The binder covers one edge of the target's beta sandwich: an exposed strand, the loops around it, and the hydrophobic side chains between the sheets. The target is an LtfC/p132/Gp6 beta-sandwich domain-containing protein, possibly a single domain of it. The starting design, a 69-residue minibinder, pairs a strand with that edge and lays its second helix alongside. All structures and binding effects here come from computation, not from experiment.

Target sequence: MTATWRKQEPDVIPLTLWAGEDFVRELVFDGLVGGIPADSTITLKLFDGTGPDAAEIGSWPASIVGTDVKWSVDHAVADAIPTPGGYRLMMTVPNPGTPSNPTVERCLALGKLVRK

Starting design: HRRRRRRYRVNMETPAARRRLRAFLRARGLDPDDPLNIYKALFIVFLRADADGDAEDAEVDFRDALADD

Mutations are always in the binder, and each trial is made on the running best, initially the starting design.

## Trial 1: Lys40

K40I replaces a lysine in the second helix that rests against the target's Leu108. The predicted effect on binding is essentially none, and the mutation is not kept. Ile40 still meets Leu108 and also touches the target's Arg106, so a branched hydrocarbon seems an adequate substitute for the lysine's aliphatic stem.

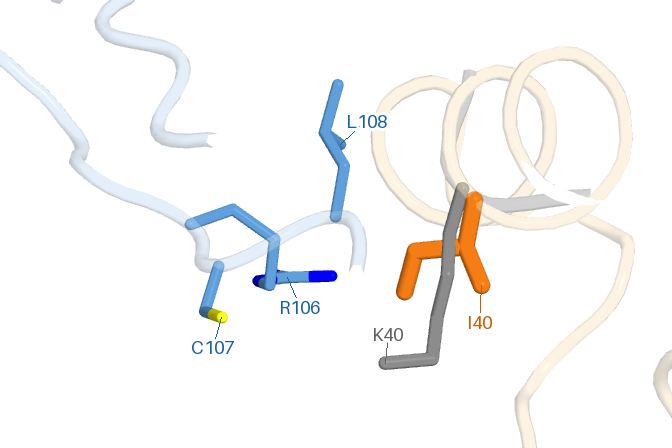
K40I beside the target's Arg106 and Leu108, with the old side chain gray, the new one orange and target residues blue. Each close-up shows one of several predicted models, with close polar atoms joined by dashes; some don't hold up in repeat predictions, and the text doesn't count them.

## Trial 2: Strand and both helices

R6L, F24Y, A27K and Y39P come together. Binder Arg6 pairs with the target's Val24 and Glu26 and lies against Arg25, while Phe24 and Ala27 make little or no contact. Binder Tyr39 hydrogen-bonds to the backbone of the target's Gly35 and touches Pro37 and Met91.

For this binder, the set is predicted to hinder binding, and it is dropped. Leu6 preserves the strand pairing, but Pro39 retains only Met91. The lost hydrogen bond and proline's tendency to disturb helices are plausible causes, though neither is tested alone.

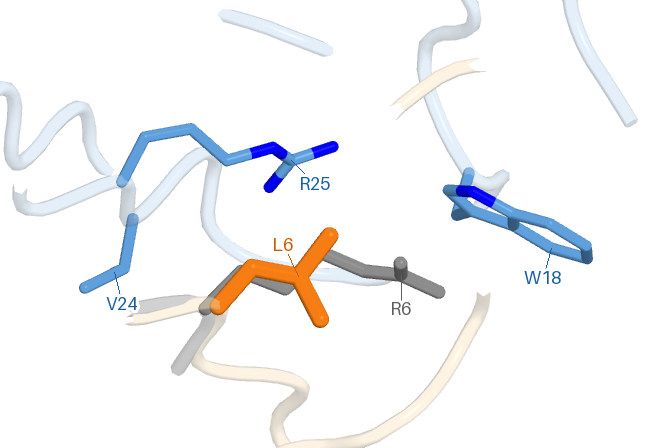
R6L beside the target's Trp18, Val24 and Arg25.

## Trial 3: Strand and helix face

This trial combines R4K, V10A, F43W and L47Y. Binder Arg4 forms a salt bridge with the target's Glu21, and Val10 pairs with Val28 and Asp30 while touching Phe29. Binder Phe43 sits in a hydrophobic pocket that includes the target's Leu27, Phe29, Trp71 and Leu89, and Leu47 meets Ile13 and Tyr87.

These mutations appear to leave predicted affinity far lower, and they are discarded. No reliable bound arrangement emerges, so any explanation is tentative: larger rings may crowd the pocket while alanine weakens the strand's packing.

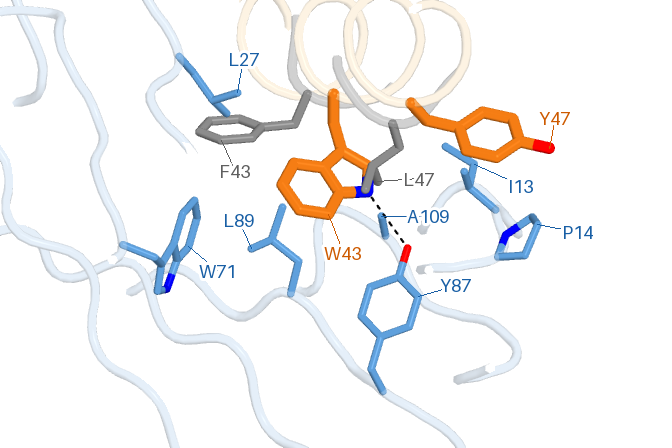
F43W and L47Y with the target's Ile13, Leu27, Trp71, Tyr87 and Leu89.

## Trial 4: Glu13

E13D shortens an acidic loop residue that lies against the target's Asp30. Predicted binding moves in neither direction, so Glu13 stays. The aspartate touches the target's Gly31 instead, which suggests that side-chain length matters little here when the charge is unchanged.

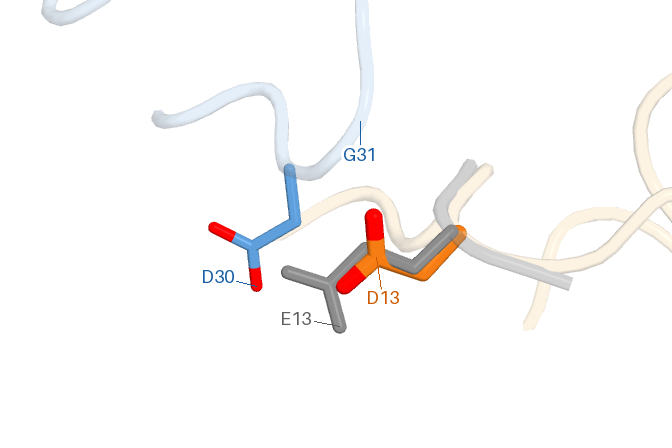
E13D beside the target's Asp30 and Gly31.

## Trial 5: Tyr8

Y8D alters the middle of the binder's strand, where the tyrosine's backbone hydrogen-bonds to the target's Glu26 and Val28. In the prediction it hinders binding severely, and it is set aside. The model no longer places the binder with confidence. Aspartate is a poor strand former and brings negative charge near the target's Glu26, and either could undermine the pairing.

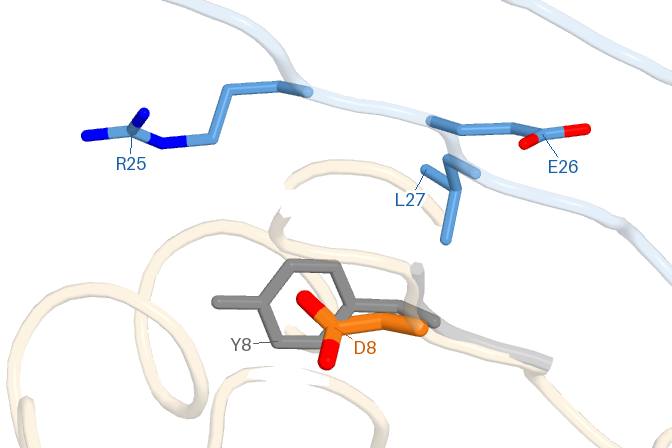
Y8D with the target's Arg25, Glu26 and Leu27.

## Trial 6: Charged side chains

R7Q, D50N, A51S and D68S are made together. Binder Arg7 and Asp50 form salt bridges with the target's Glu26 and Arg25, respectively. Binder Ala51 grazes the target's Pro14, and Asp68 has no lasting contact.

Modelled affinity comes out lower, leaving the running best unchanged. Gln7 and Asn50 hydrogen-bond to the same partners, and Ser51 settles against Pro14. Neutral amides probably cannot replace the attraction of opposite charges, although the share of each mutation is unknown.

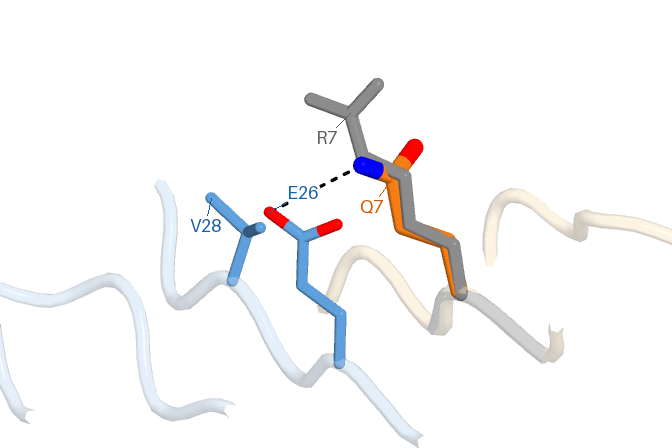
R7Q beside the target's Glu26 and Val28.

## Trial 7: Ile44

I44Y changes a helix residue that only brushes the target's Ile13 and Leu108. The predicted direction for binding is upward, and this design becomes the running best.

Tyr44 reaches the target's Asp11, so its long ring with a polar tip probably suits this partly polar rim. The binder's loop at Gly29, Asp31 and Pro32 also picks up the target's Trp5 and Arg6. Those contacts appear in trial 2 as well, making them weak evidence for the gain.

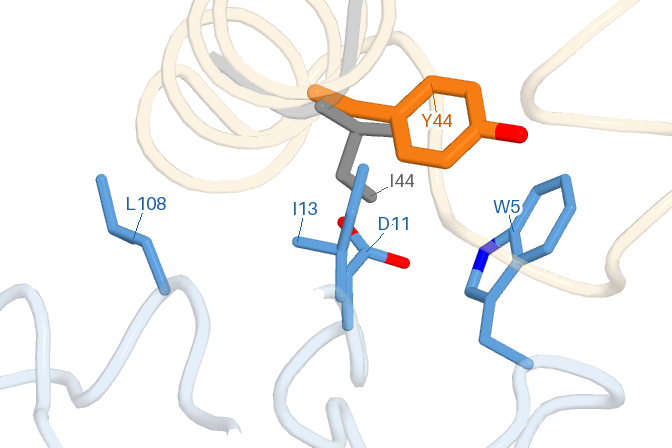
I44Y with the target's Trp5, Asp11, Ile13 and Leu108.

## Trial 8: Along the second helix

R3H accompanies L36F, Y39F and F46I. Binder Arg3 skims the target's Asp22, and Leu36 touches Val104 and Arg106. Binder Tyr39 bonds to the target's Gly35 backbone, while Phe46 lies on Arg25 and Leu27.

The combination is computed to be about neutral for binding and is not carried forward. His3 hydrogen-bonds to Asp22, Phe36 adds the target's Met91 and Val93, and Ile46 exchanges Arg25 for Phe29. Phe39 finds hydrophobic neighbors but lacks the hydroxyl for Gly35, so gains and losses may cancel.

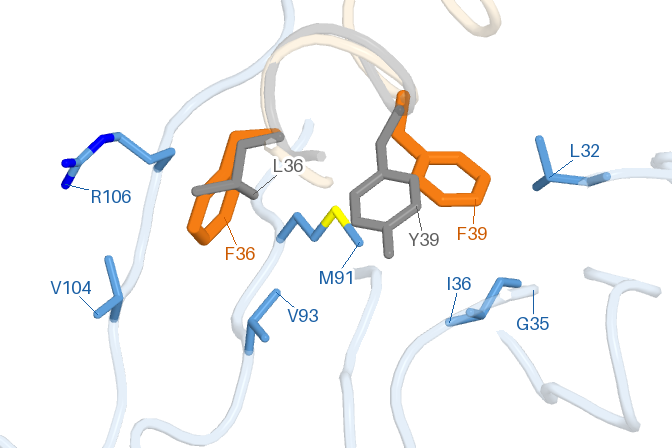
L36F and Y39F with the target's Leu32, Gly35, Met91, Val93, Val104 and Arg106.

## Trial 9: Strand, loop and helix

The mutations are R6W, G29Q, L42Q and F46L. In the running best, binder Arg6 also touches the target's Trp18 and forms a salt bridge with Glu21. Binder Gly29 bonds to the backbone of the target's Arg6, Leu42 covers Phe29 and Leu32, and Phe46 meets Arg25 and Leu27.

Predicted affinity ends up much lower, and none is kept. The backbone bonds survive, but Trp6 loses Glu21 and Trp18, Gln42 loses Leu32, and Leu46 loses Arg25. Removing a salt bridge while putting an amide on a hydrophobic patch could account for the fall.

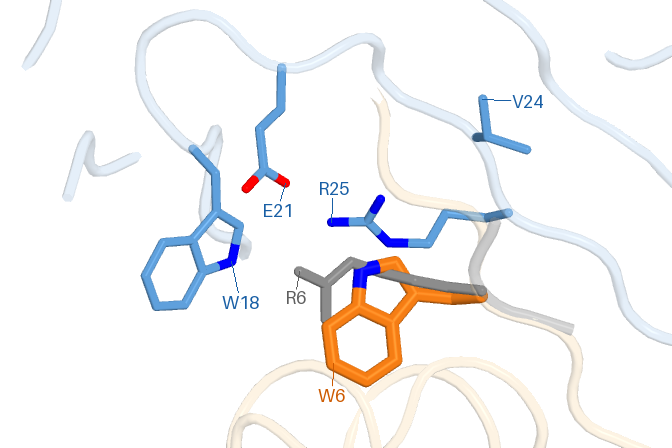
R6W with the target's Trp18, Glu21, Val24 and Arg25.

## Trial 10: Loops and helix start

R4E, D31P, L36M and L42F are combined. Binder Arg4 pairs with the target's Glu21, and Asp31 touches Trp5. Binder Leu36 meets the target's Val104 and Arg106, and Leu42 meets Phe29 and Leu32.

Predicted binding goes down, and the set is dropped. Pro31 and Phe42 keep the old partners, and Met36 adds the target's Met91 and Val93. Glu4, however, turns attraction to Glu21 into repulsion, which is the likeliest cost.

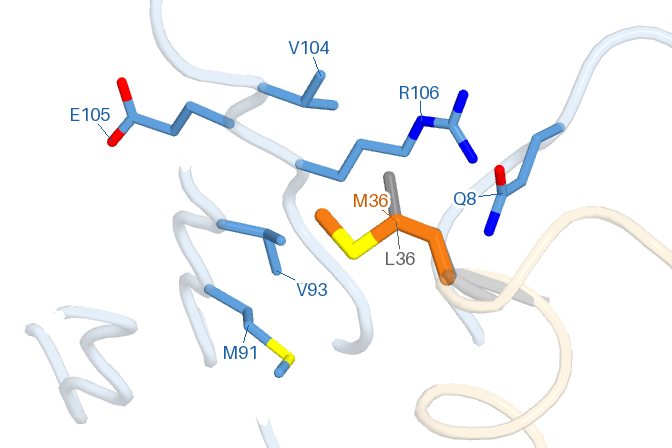
L36M with the target's Met91, Val93, Val104 and Arg106.

## Trial 11: Tyr8 again

Y8N returns to the strand residue that pairs with the target's Glu26 and Val28. This mutation is expected to hinder binding, so Tyr8 remains. Asn8 keeps the backbone hydrogen bonds, so the contacts do not explain the loss. Together with Y8D, it suggests that a large, strand-favoring side chain supports the pairing better than a small polar one, with negative charge an added penalty.

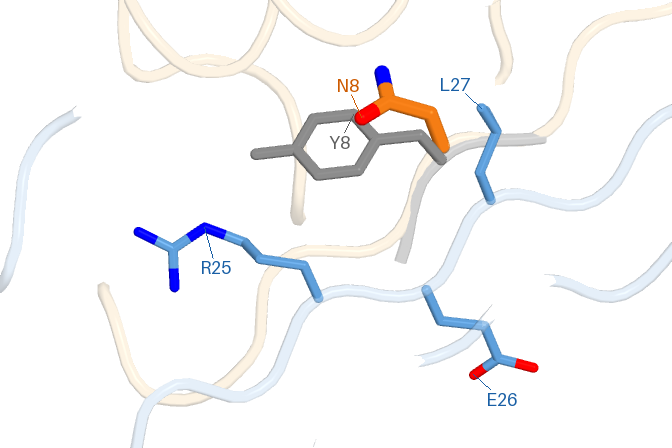
Y8N with the target's Arg25, Glu26 and Leu27.

## Trial 12: Around the strand

This trial makes R6F, M12R, P32S and L47M. Binder Arg6 holds the target's strand and Glu21, while Met12 bonds to the Asp30 backbone and touches Gly31 and Leu32. Binder Pro32 rests on the target's Trp5, and Leu47 on Ile13.

The modelled affinity is far lower, and the running best stands. The binder shifts: Phe6 loses its backbone pairing, and Arg12 and Ser32 make no steady contact, although Met47 adds the target's Tyr87. Loosening both ends of the strand is a likely cause.

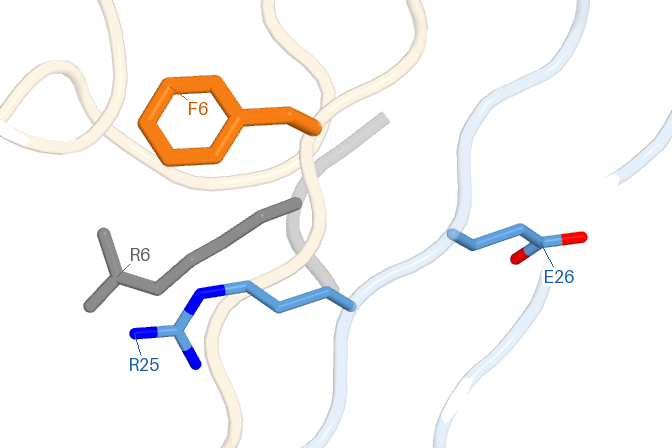
R6F beside the target's Arg25 and Glu26, with the old binder laid onto the new pose.

## Trial 13: The helix face

F43M, F46Y, L47F and A51L remodel one side of the second helix. Binder Phe43 fills the hydrophobic pocket, and Phe46 touches the target's Arg25 and Leu27. Binder Leu47 meets the target's Ile13, and Ala51 is just within reach of Ile13 and Pro14.

The predicted direction is downward, and the mutations are not kept. Tyr46 retains its partners, Phe47 adds the target's Tyr87 and Leu89, and Leu51 lies on Pro14. Met43 gains Trp71 but gives up Phe29, Ile42, Val69 and Leu108, so a less well-filled pocket may outweigh the additions.

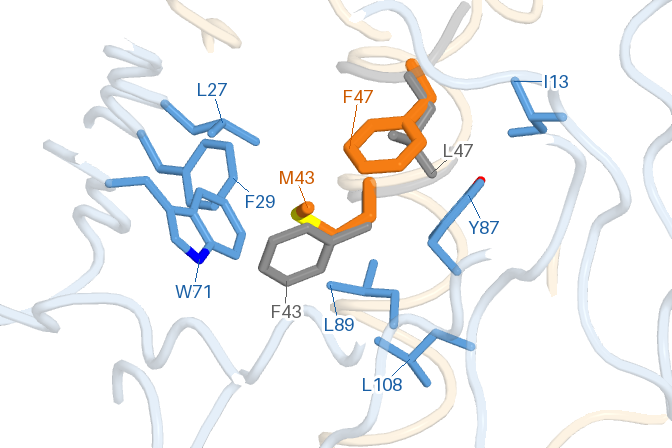
F43M and L47F with the target's Ile13, Leu27, Phe29, Trp71, Tyr87 and Leu89.

## Trial 14: Hydrophobic side chains

R5V and M12L join L36F and F46I. Binder Arg5 hardly reaches the target's Val24, and Met12 bonds to Asp30 while touching Gly31 and Leu32. Binder Leu36 meets the target's Val104 and Arg106, and Phe46 meets Arg25 and Leu27.

Together they are predicted to help binding, and all four enter the running best. Val5 lies against the target's Val24 and Glu26, and Leu12 keeps Asp30 and Leu32. Phe36 extends to Met91 and Val93, and Ile46 sits on Leu27 and Phe29. Better hydrophobic fit is a reasonable inference, but no mutation earns individual credit, especially as L36F and F46I were also in the neutral trial 8.

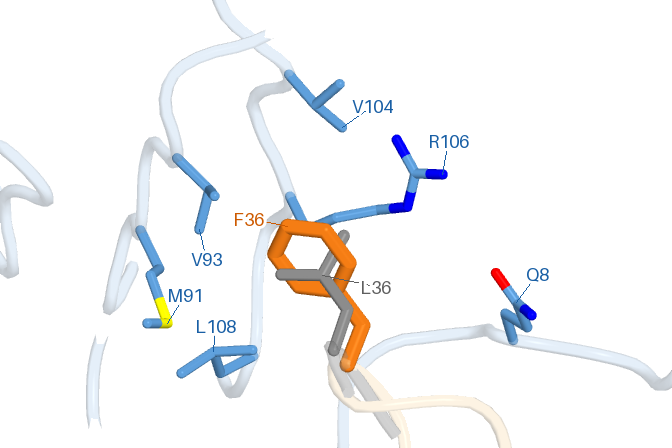
L36F with the target's Met91, Val93, Val104 and Arg106.

## Trial 15: Lys40 again

K40A trims a lysine that now hydrogen-bonds to the backbone of the target's Glu9 and touches Leu108. It leaves predicted affinity lower, so Lys40 is retained. Ala40 keeps Leu108 but loses the hydrogen bond, and binder Tyr39 loses its bond to the target's Gly35. Since isoleucine was tolerated in the starting design, side-chain bulk may matter as much as the amine.

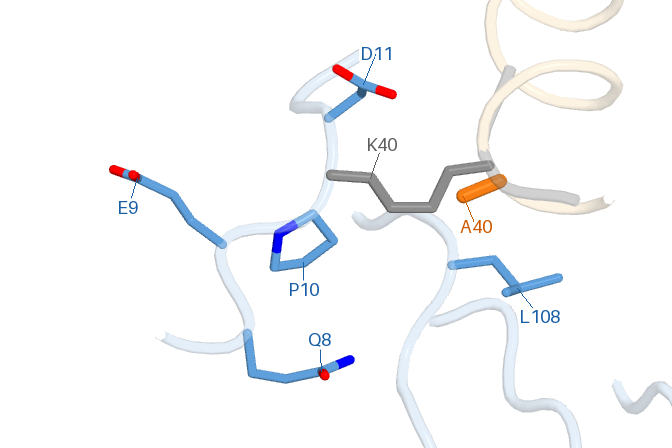
K40A with the target's Gln8, Glu9 and Leu108.

## Trial 16: Gly53

G53V adds a side chain to a loop residue in marginal contact with the target's Trp18. Computed binding declines, and the glycine stays. Val53 is equally marginal, so the contacts offer no explanation. The loop may need a backbone shape that glycine adopts more easily.

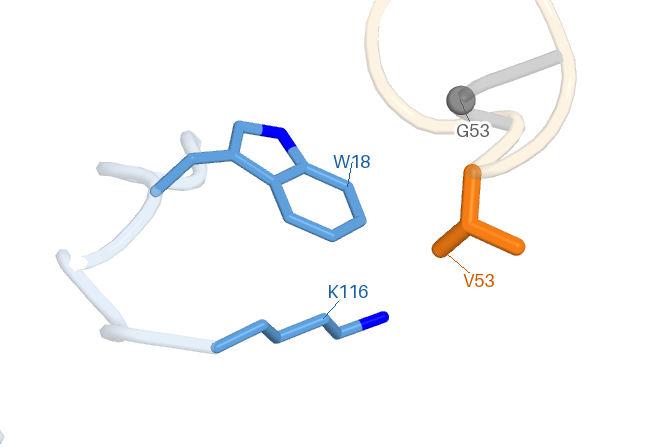
G53V with the target's Trp18 and Lys116.

## What the target wants

The best design overall comes from trial 14 and carries R5V, M12L, L36F, I44Y and F46I. Its interface is modelled with confidence, and it is predicted to bind far better than the start.

Final design: HRRRVRRYRVNLETPAARRRLRAFLRARGLDPDDPFNIYKALFYVILRADADGDAEDAEVDFRDALADD

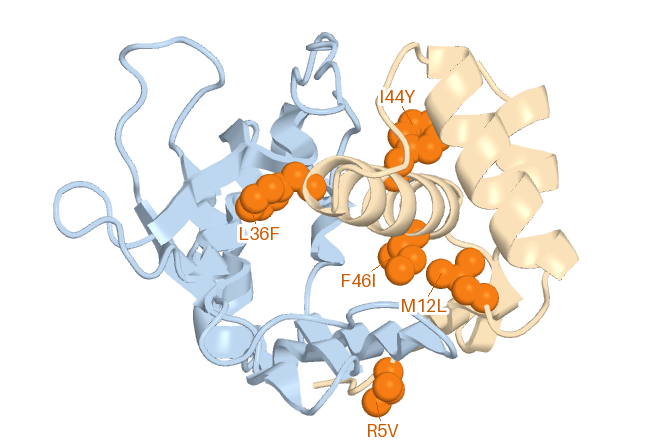
The final complex, with the target pale blue, the binder pale orange and side chains that differ from the start as orange spheres.

The predictions favor a binder strand paired with the target from Val24 to Asp30, with tyrosine at binder position 8 and valine at 10. Complementary charges flank it: binder Arg4 and Arg6 face the target's Glu21, Arg7 faces Glu26, Arg9 faces Asp30, and Asp50 faces Arg25.

On the helix, they favor Phe43 in the pocket, with hydrophobic residues at 36, 42, 46 and 47. Binder Tyr39 and a substantial side chain at 40 support this face, and Tyr44, reaching the target's Asp11, is the only gain traced to a single mutation.

Single mutations argue against small polar residues at binder position 8, alanine at 40 and valine at 53. Grouped mutations argue, less certainly, against removing or reversing the salt bridges, replacing Phe43, or putting proline at 39 or a polar residue at 42.